Client: The target is a bacterial NADPH-dependent FMN reductase-like domain-containing protein: MKRRYSMKLEKFLEEISPLISDKDTLAVNASPREAGNCRKMTALINKDIAGSSAVNLKDFDIKPCLGCLSCVAGHCLQKDDFGKLIKLIQDRRVLIIISPVFFTSIPAQLKALIDRCQVYWTNKLKPVRHCDGYFVLIGEQSKDYLDCASRPVKACFNTLGITHKGSYYILNNEIA

The starting binder is this nanobody: EVQLVESGGGLVQAGGSLRLSCVASGIIVSDYILAWYRQPPGNERDWVATIKGDKLYYADSVKGRFTVSRDNAKNTLYLQMNSLEPEDTATYYCWDLYYYIWGQGTLVTVSS

Modelled complex:
């Protein structure tokens, strides 16, 4: 296979559009930024989705996992927005996570969400069914960041019961 | 629609007993991991007990005094509270791991 680390925006939109059109899709923007290319990409994807089915992860108060192991006893001590976000995901047929590259990987806010899924992993409980998952990474350089950044996202999808269907890397200059 | 509805709270004298109920709809209690939490007045919510299949887990503060059980025919989770103490005064909540949802709570007041 040719070593292509990034995809042209037009090709990406051609590939993703039929996969999300007429589907009950949730787009999750994982960027902590108030503005930028992750928000622009979210808007581009969302125009092919019926209704407003997009959220910004920064708007959810989701604290990092404490590592306390309370999940062995089937519970989590944290009282925040984690459950609210899980509930939004559970009824969807498609989940798309859009993320910038932060230090060769995903931002801490997205990793915090992923780590909080430990309670589902520990109890062998998959809270989501019949959902296809996509990951869209946006960055500055044509490097193989997608492999590194996608691994925790794929693990999160598997833990939640979401079928990973594709991962895509788009350069910032394709969106601007 | 998934709902958890707690009941059975009230005023009870120290040393007394009370049984709380959590009626579930939209989930089958025998198939799910369910827990009781409590929130003392002016304090944060604390874990009390969990039922996970045939396994029962209890916070140290309630071991030997509280018992979790279920009635599958009524799709109901119970919390039997014996030897109640004033520090057990709290709003008690039922919680479900799968949907990560809470009931509305039921108030238990233990007077000295």

Where do they meet?

Consultant: The structures and binding effects here are all computed, not measured. Numbering is sequential along each chain, with no antibody scheme.

The binder's framework and CDR2 meet the target stretch from A73 to K79. In CDR3, W95 lies against target G74 and H75, L97 nestles among target V119, Y120, N123 and L125, Y98 reaches target P127, and Y100 covers target F82 and G83 on a helix. Binder I33 and K52 also contact target N123.

Client: How do W95I and Y98V together alter the interaction?

Consultant: The predicted interaction is diminished. Binder I95 loses tryptophan's hold on target G74 and H75. V98 gives up a backbone hydrogen bond to target Q90 and packing against L125 and P127, only grazing L125 and R129. The pose shifts too. The smaller side chains probably cover these loops poorly, though their effects cannot be separated. The starting design remains the current lead.

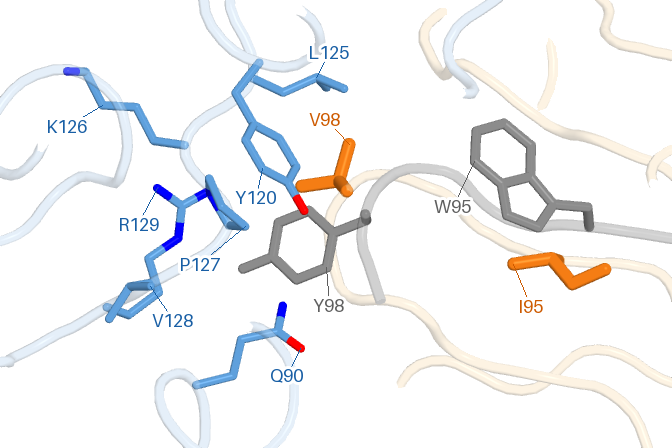
Y98V and W95I, old side chains in gray and new in orange, with target residues including Q90, L125 and P127 in blue. Throughout, dashed lines are the polar contacts of just the one model drawn; only those that persist from model to model count as bonds in the text.

Client: Is Y100W an upgrade or a downgrade for binding?

Consultant: A predicted upgrade, and this design becomes the current lead. Binder W100 rests on target F82 and G83, just as tyrosine does. Glycine leaves the helix surface exposed, so the broader indole ring may cover that flat patch more fully.

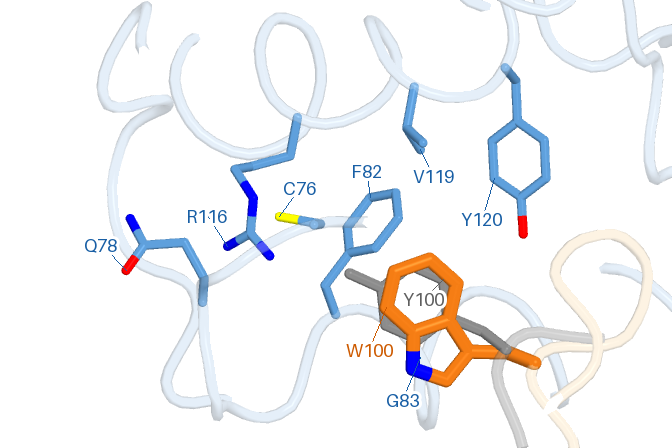
Y100W with target F82, G83 and Y120.

Client: Does combining Y57S and I101L raise binding?

Consultant: No, it is expected to lower it, so neither is kept. Binder Y57 lies against target A73, which serine scarcely reaches, while position 101 only brushes target K87 with either side chain. Losing the ring is the likelier cause, though this design does not isolate it.

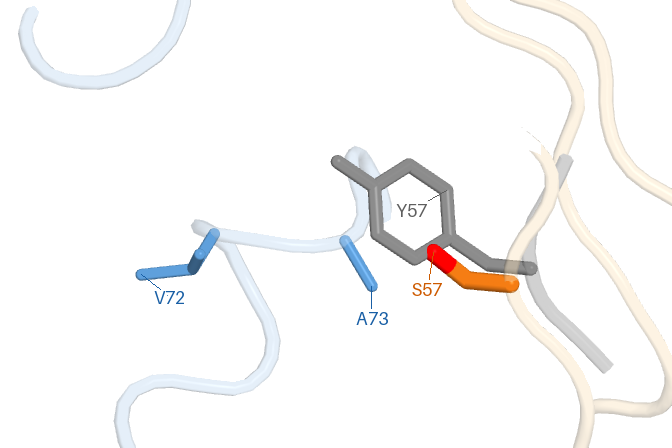
Y57S with target V72 and A73.

Client: Should Y57F go into the affinity-maturation round?

Consultant: It is optional, as modelled binding seems unaffected, and the current lead keeps tyrosine. Phenylalanine preserves the packing against target A73, suggesting that the ring does the work and the hydroxyl adds little.

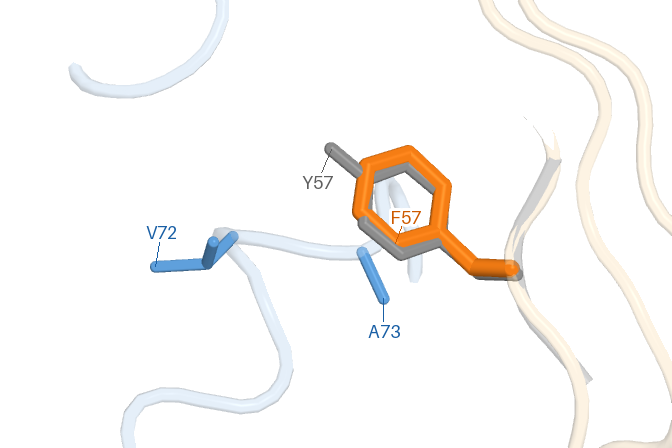
Y57F with target V72 and A73.

Client: What does W95H do to the interaction?

Consultant: It diminishes it in the prediction, so W95 stays. The binder's tryptophan leans on target H75, whereas histidine finds no lasting contact. Although aromatic, histidine may be too small or too polar to take its place.

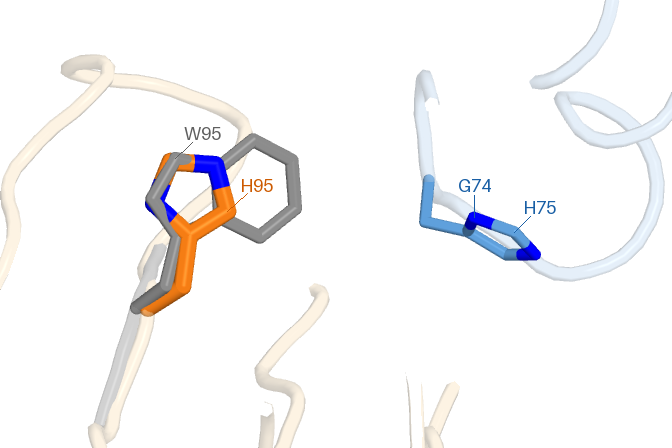
W95H with target G74 and H75.

Client: Is the I33Y design a step up or down?

Consultant: A large step down in predicted binding, and it is dropped. Binder I33, in CDR1, sits against target N123. With tyrosine, the nanobody cannot be placed reliably, so there are no new contacts to interpret. Crowding by the larger ring is one possibility.

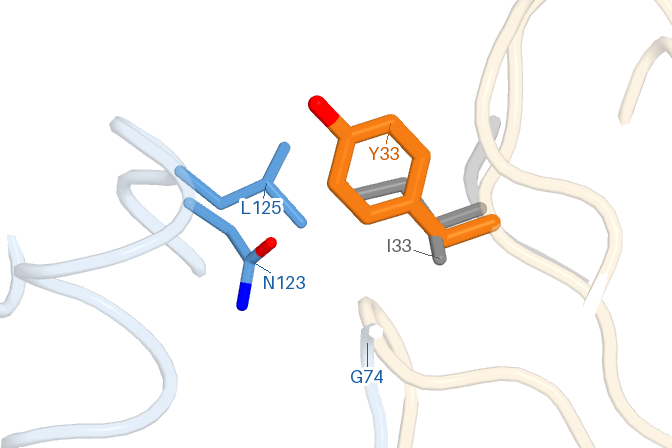
I33Y with target G74, N123 and L125.

Client: Say whether W100L raises binding.

Consultant: It doesn't; computed binding falls, and W100 stays. Leucine contacts target I86 and K87 instead of F82 and G83. Binder W95 also loses target H75, and binder L97 loses its backbone hydrogen bond to target Y120. New contacts, including a salt bridge from binder D46 to target K79, apparently do not compensate. The large ring may help seat the whole loop.

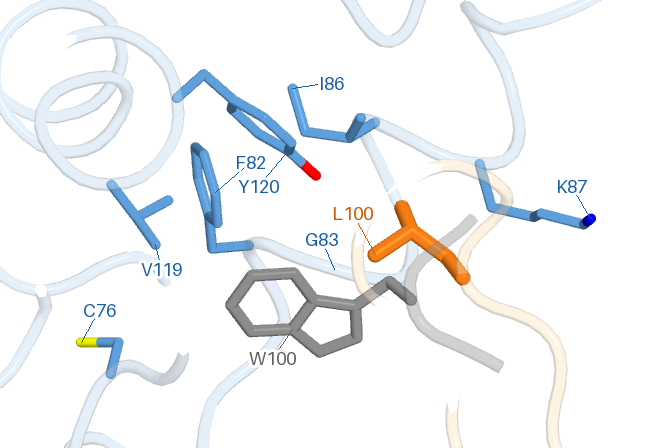
W100L with target F82, G83, I86 and K87.

Client: Does K52Q belong in affinity maturation?

Consultant: No, it is predicted to undermine binding severely. Binder K52 donates a hydrogen bond to target N123, and the glutamine design has no dependable bound arrangement. Glutamine can form hydrogen bonds too, so lysine's reach or charge may be what matters.

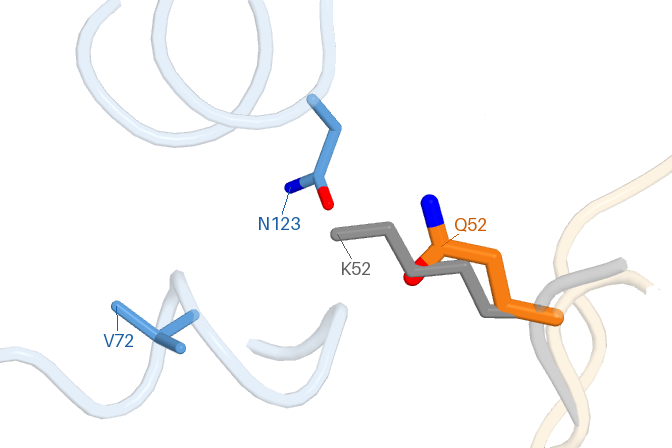
K52Q with target V72 and N123.

Client: How do K52I, W95L and L97M together change the interaction?

Consultant: The modelled interaction is greatly diminished, and the current lead stands. The substitutions replace the binder's hydrogen-bond donor to target N123, its ring against target H75 and its leucine beside target V119 and Y120. No trustworthy pose emerges, and the blame cannot be divided among the three.

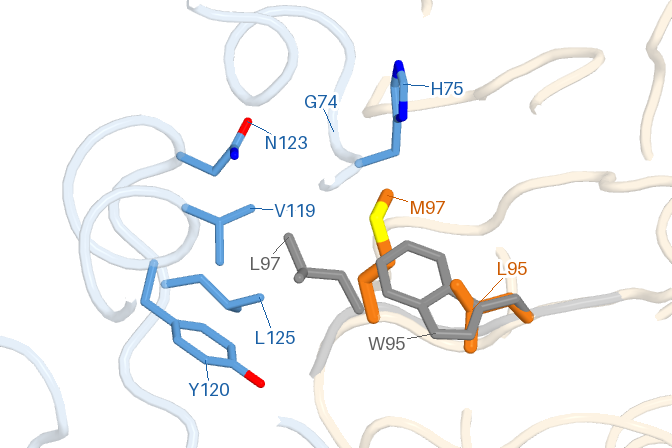
L97M and W95L, laid onto the earlier design's pose, with target H75, V119, Y120 and L125.

Client: Is W100M an upgrade or a downgrade?

Consultant: A predicted downgrade, so it is set aside. Like leucine, methionine trades target F82 and G83 for I86 and K87, and the backbone hydrogen bond from binder L97 to target Y120 disappears. Hydrophobicity alone seems unable to replace a broad, flat ring.

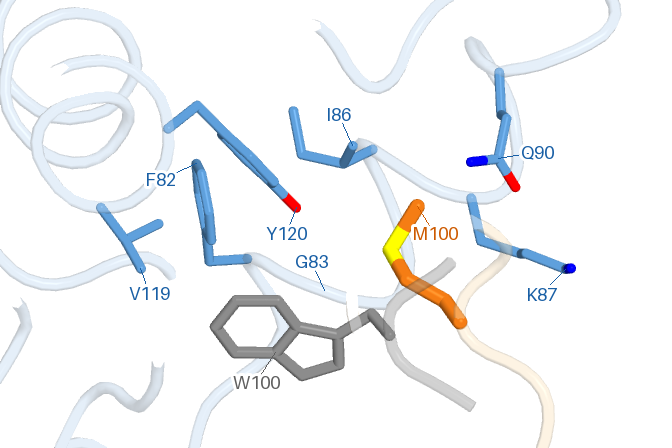
W100M with target F82, G83, I86 and K87.

Client: Does K52R strengthen binding?

Consultant: No, expected binding drops, and lysine stays. Arginine keeps the hydrogen bond to target N123 and even adds packing there, so the contacts do not explain the loss. Positive charge by itself appears insufficient.

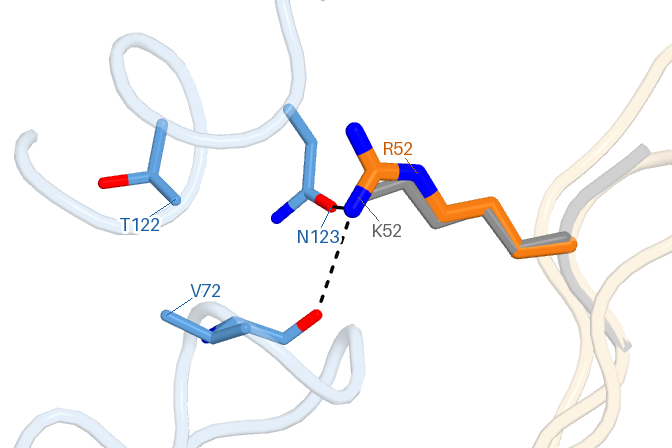
K52R with target V72, T122 and N123.

Client: Should Y98K and Y99W go forward together into maturation?

Consultant: Yes, they boost predicted binding greatly, and this design becomes the current lead. Binder K98 keeps the backbone hydrogen bond to target Q90 but gives up tyrosine's contacts with L125, P127 and R129. Binder position 99, which only skims target K87 and Q90 as tyrosine, now lies against P127 and R129.

Elsewhere, binder D46 forms a salt bridge with target K79 as binder R45 loses its packing there. Binder L97 gains target G74, and binder W100 gains target K87. The loop may settle better overall, but neither substitution can take the credit alone.

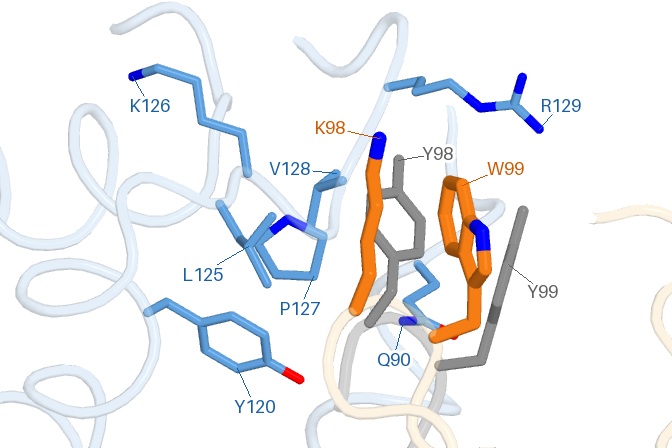
Y98K and Y99W with target Q90, L125, P127 and R129.

Client: How is the interaction altered by Y32R, Y57F and I101L?

Consultant: It is enhanced in the prediction, and all three enter the current lead. Binder position 32 has no stable target contact before or after, 57 still rests on target A73, and 101 still just grazes target K87. Binder W99 gains packing against target Q90, but the contacts at the substituted positions do not explain the improvement.

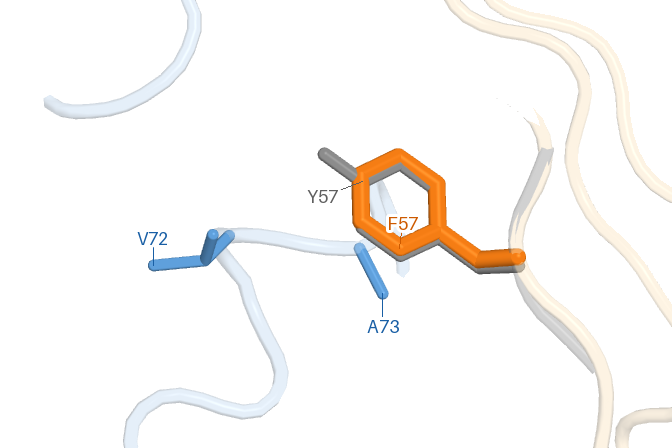
Y57F with target V72 and A73.

Client: Is a design with T50V, K52Q and W95H an upgrade or a downgrade?

Consultant: A large computed downgrade, and it is not kept. In the current lead, binder T50 hydrogen-bonds to the backbone of target A73, K52 bonds to target N123 and the V72 backbone, and W95 meets target H75. The new design has no reliable pose. Valine lacks threonine's hydroxyl, but K52Q and W95H each hurt alone, so the cost of T50V is unknown.

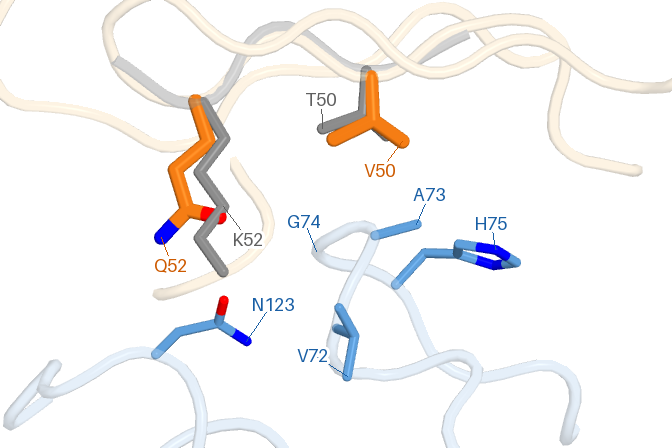
K52Q and T50V, laid onto the earlier design's pose, with target V72, A73 and N123.

Client: Does W100T raise binding?

Consultant: It doesn't; predicted binding falls sharply, so W100 remains. Tryptophan spans target F82, G83, K87 and Y120, while threonine makes only glancing contacts. Binder W95 loses target H75, and binder L97 loses its backbone bond to target Y120. A small polar side chain probably leaves this patch uncovered.

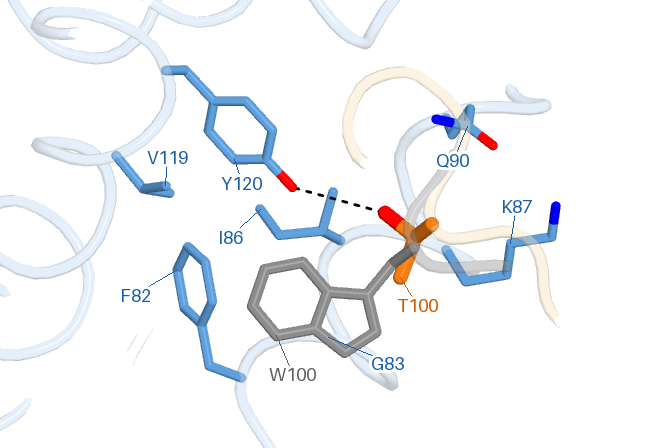
W100T with target F82, G83, K87 and Y120.

Client: Should T50S with L97F enter the maturation round?

Consultant: No, the pair is expected to weaken binding badly. Binder S50 keeps the hydrogen bond to the target A73 backbone but, lacking a methyl group, loses the packing. Binder F97 touches the same target residues as leucine, yet loses the backbone hydrogen bond to Y120, perhaps because its bulk displaces the loop. Either substitution could contribute.

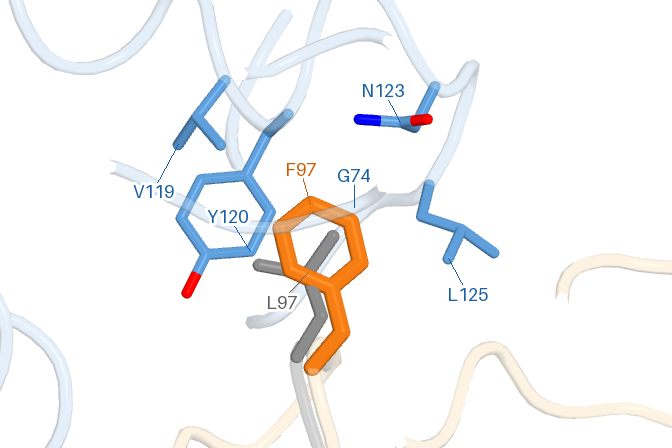
L97F with target G74, V119, Y120, N123 and L125.

Client: What do F57L, L97Y and L101F do to the interaction?

Consultant: The predicted interaction is greatly diminished, and none is kept. The binder loses its ring against target A73 and gains rings beside target Y120 and near K87. No credible pose results. Crowding at the closely surrounded position 97 is plausible, but unproven.

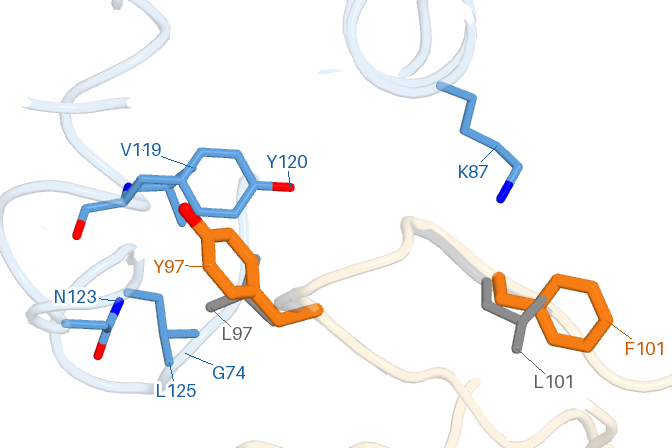
L97Y and L101F, laid onto the earlier design's pose, with target K87, V119, Y120 and L125.

Client: Which design is best overall?

Consultant: The one carrying Y32R, Y57F, Y98K, Y99W, Y100W and I101L, which has a confidently modelled interface and far better predicted binding than the start: EVQLVESGGGLVQAGGSLRLSCVASGIIVSDRILAWYRQPPGNERDWVATIKGDKLFYADSVKGRFTVSRDNAKNTLYLQMNSLEPEDTATYYCWDLKWWLWGQGTLVTVSS

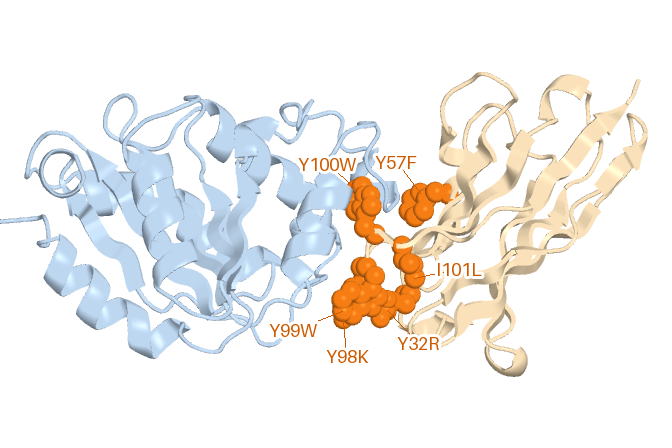
The final complex, with the target pale blue, the binder pale orange and side chains that differ from the start as orange spheres.

Client: What does this target want from a binder?

Consultant: The predictions favor a CDR3 with tryptophan at 100 over target F82 and G83, tryptophan at 95 against target H75, and leucine at 97 among target V119, Y120, N123 and L125, its backbone bonded to Y120. They also favor K98 and W99 as a pair. In the final complex, their backbones bond to target Y120 and K87 respectively, and W99 rests against target Q90.

Outside that loop, they favor binder I33 and K52 at target N123, and an aromatic ring at 57 beside target A73. Binder T50 and W47 also meet A73, while the acidic D46 pairs with target K79.

They argue against smaller side chains at binder positions 95 and 100, tyrosine at 33, and replacing K52, even with arginine. Aromatic rings at 97 and replacements for T50 also look risky, although that evidence comes only from combined substitutions.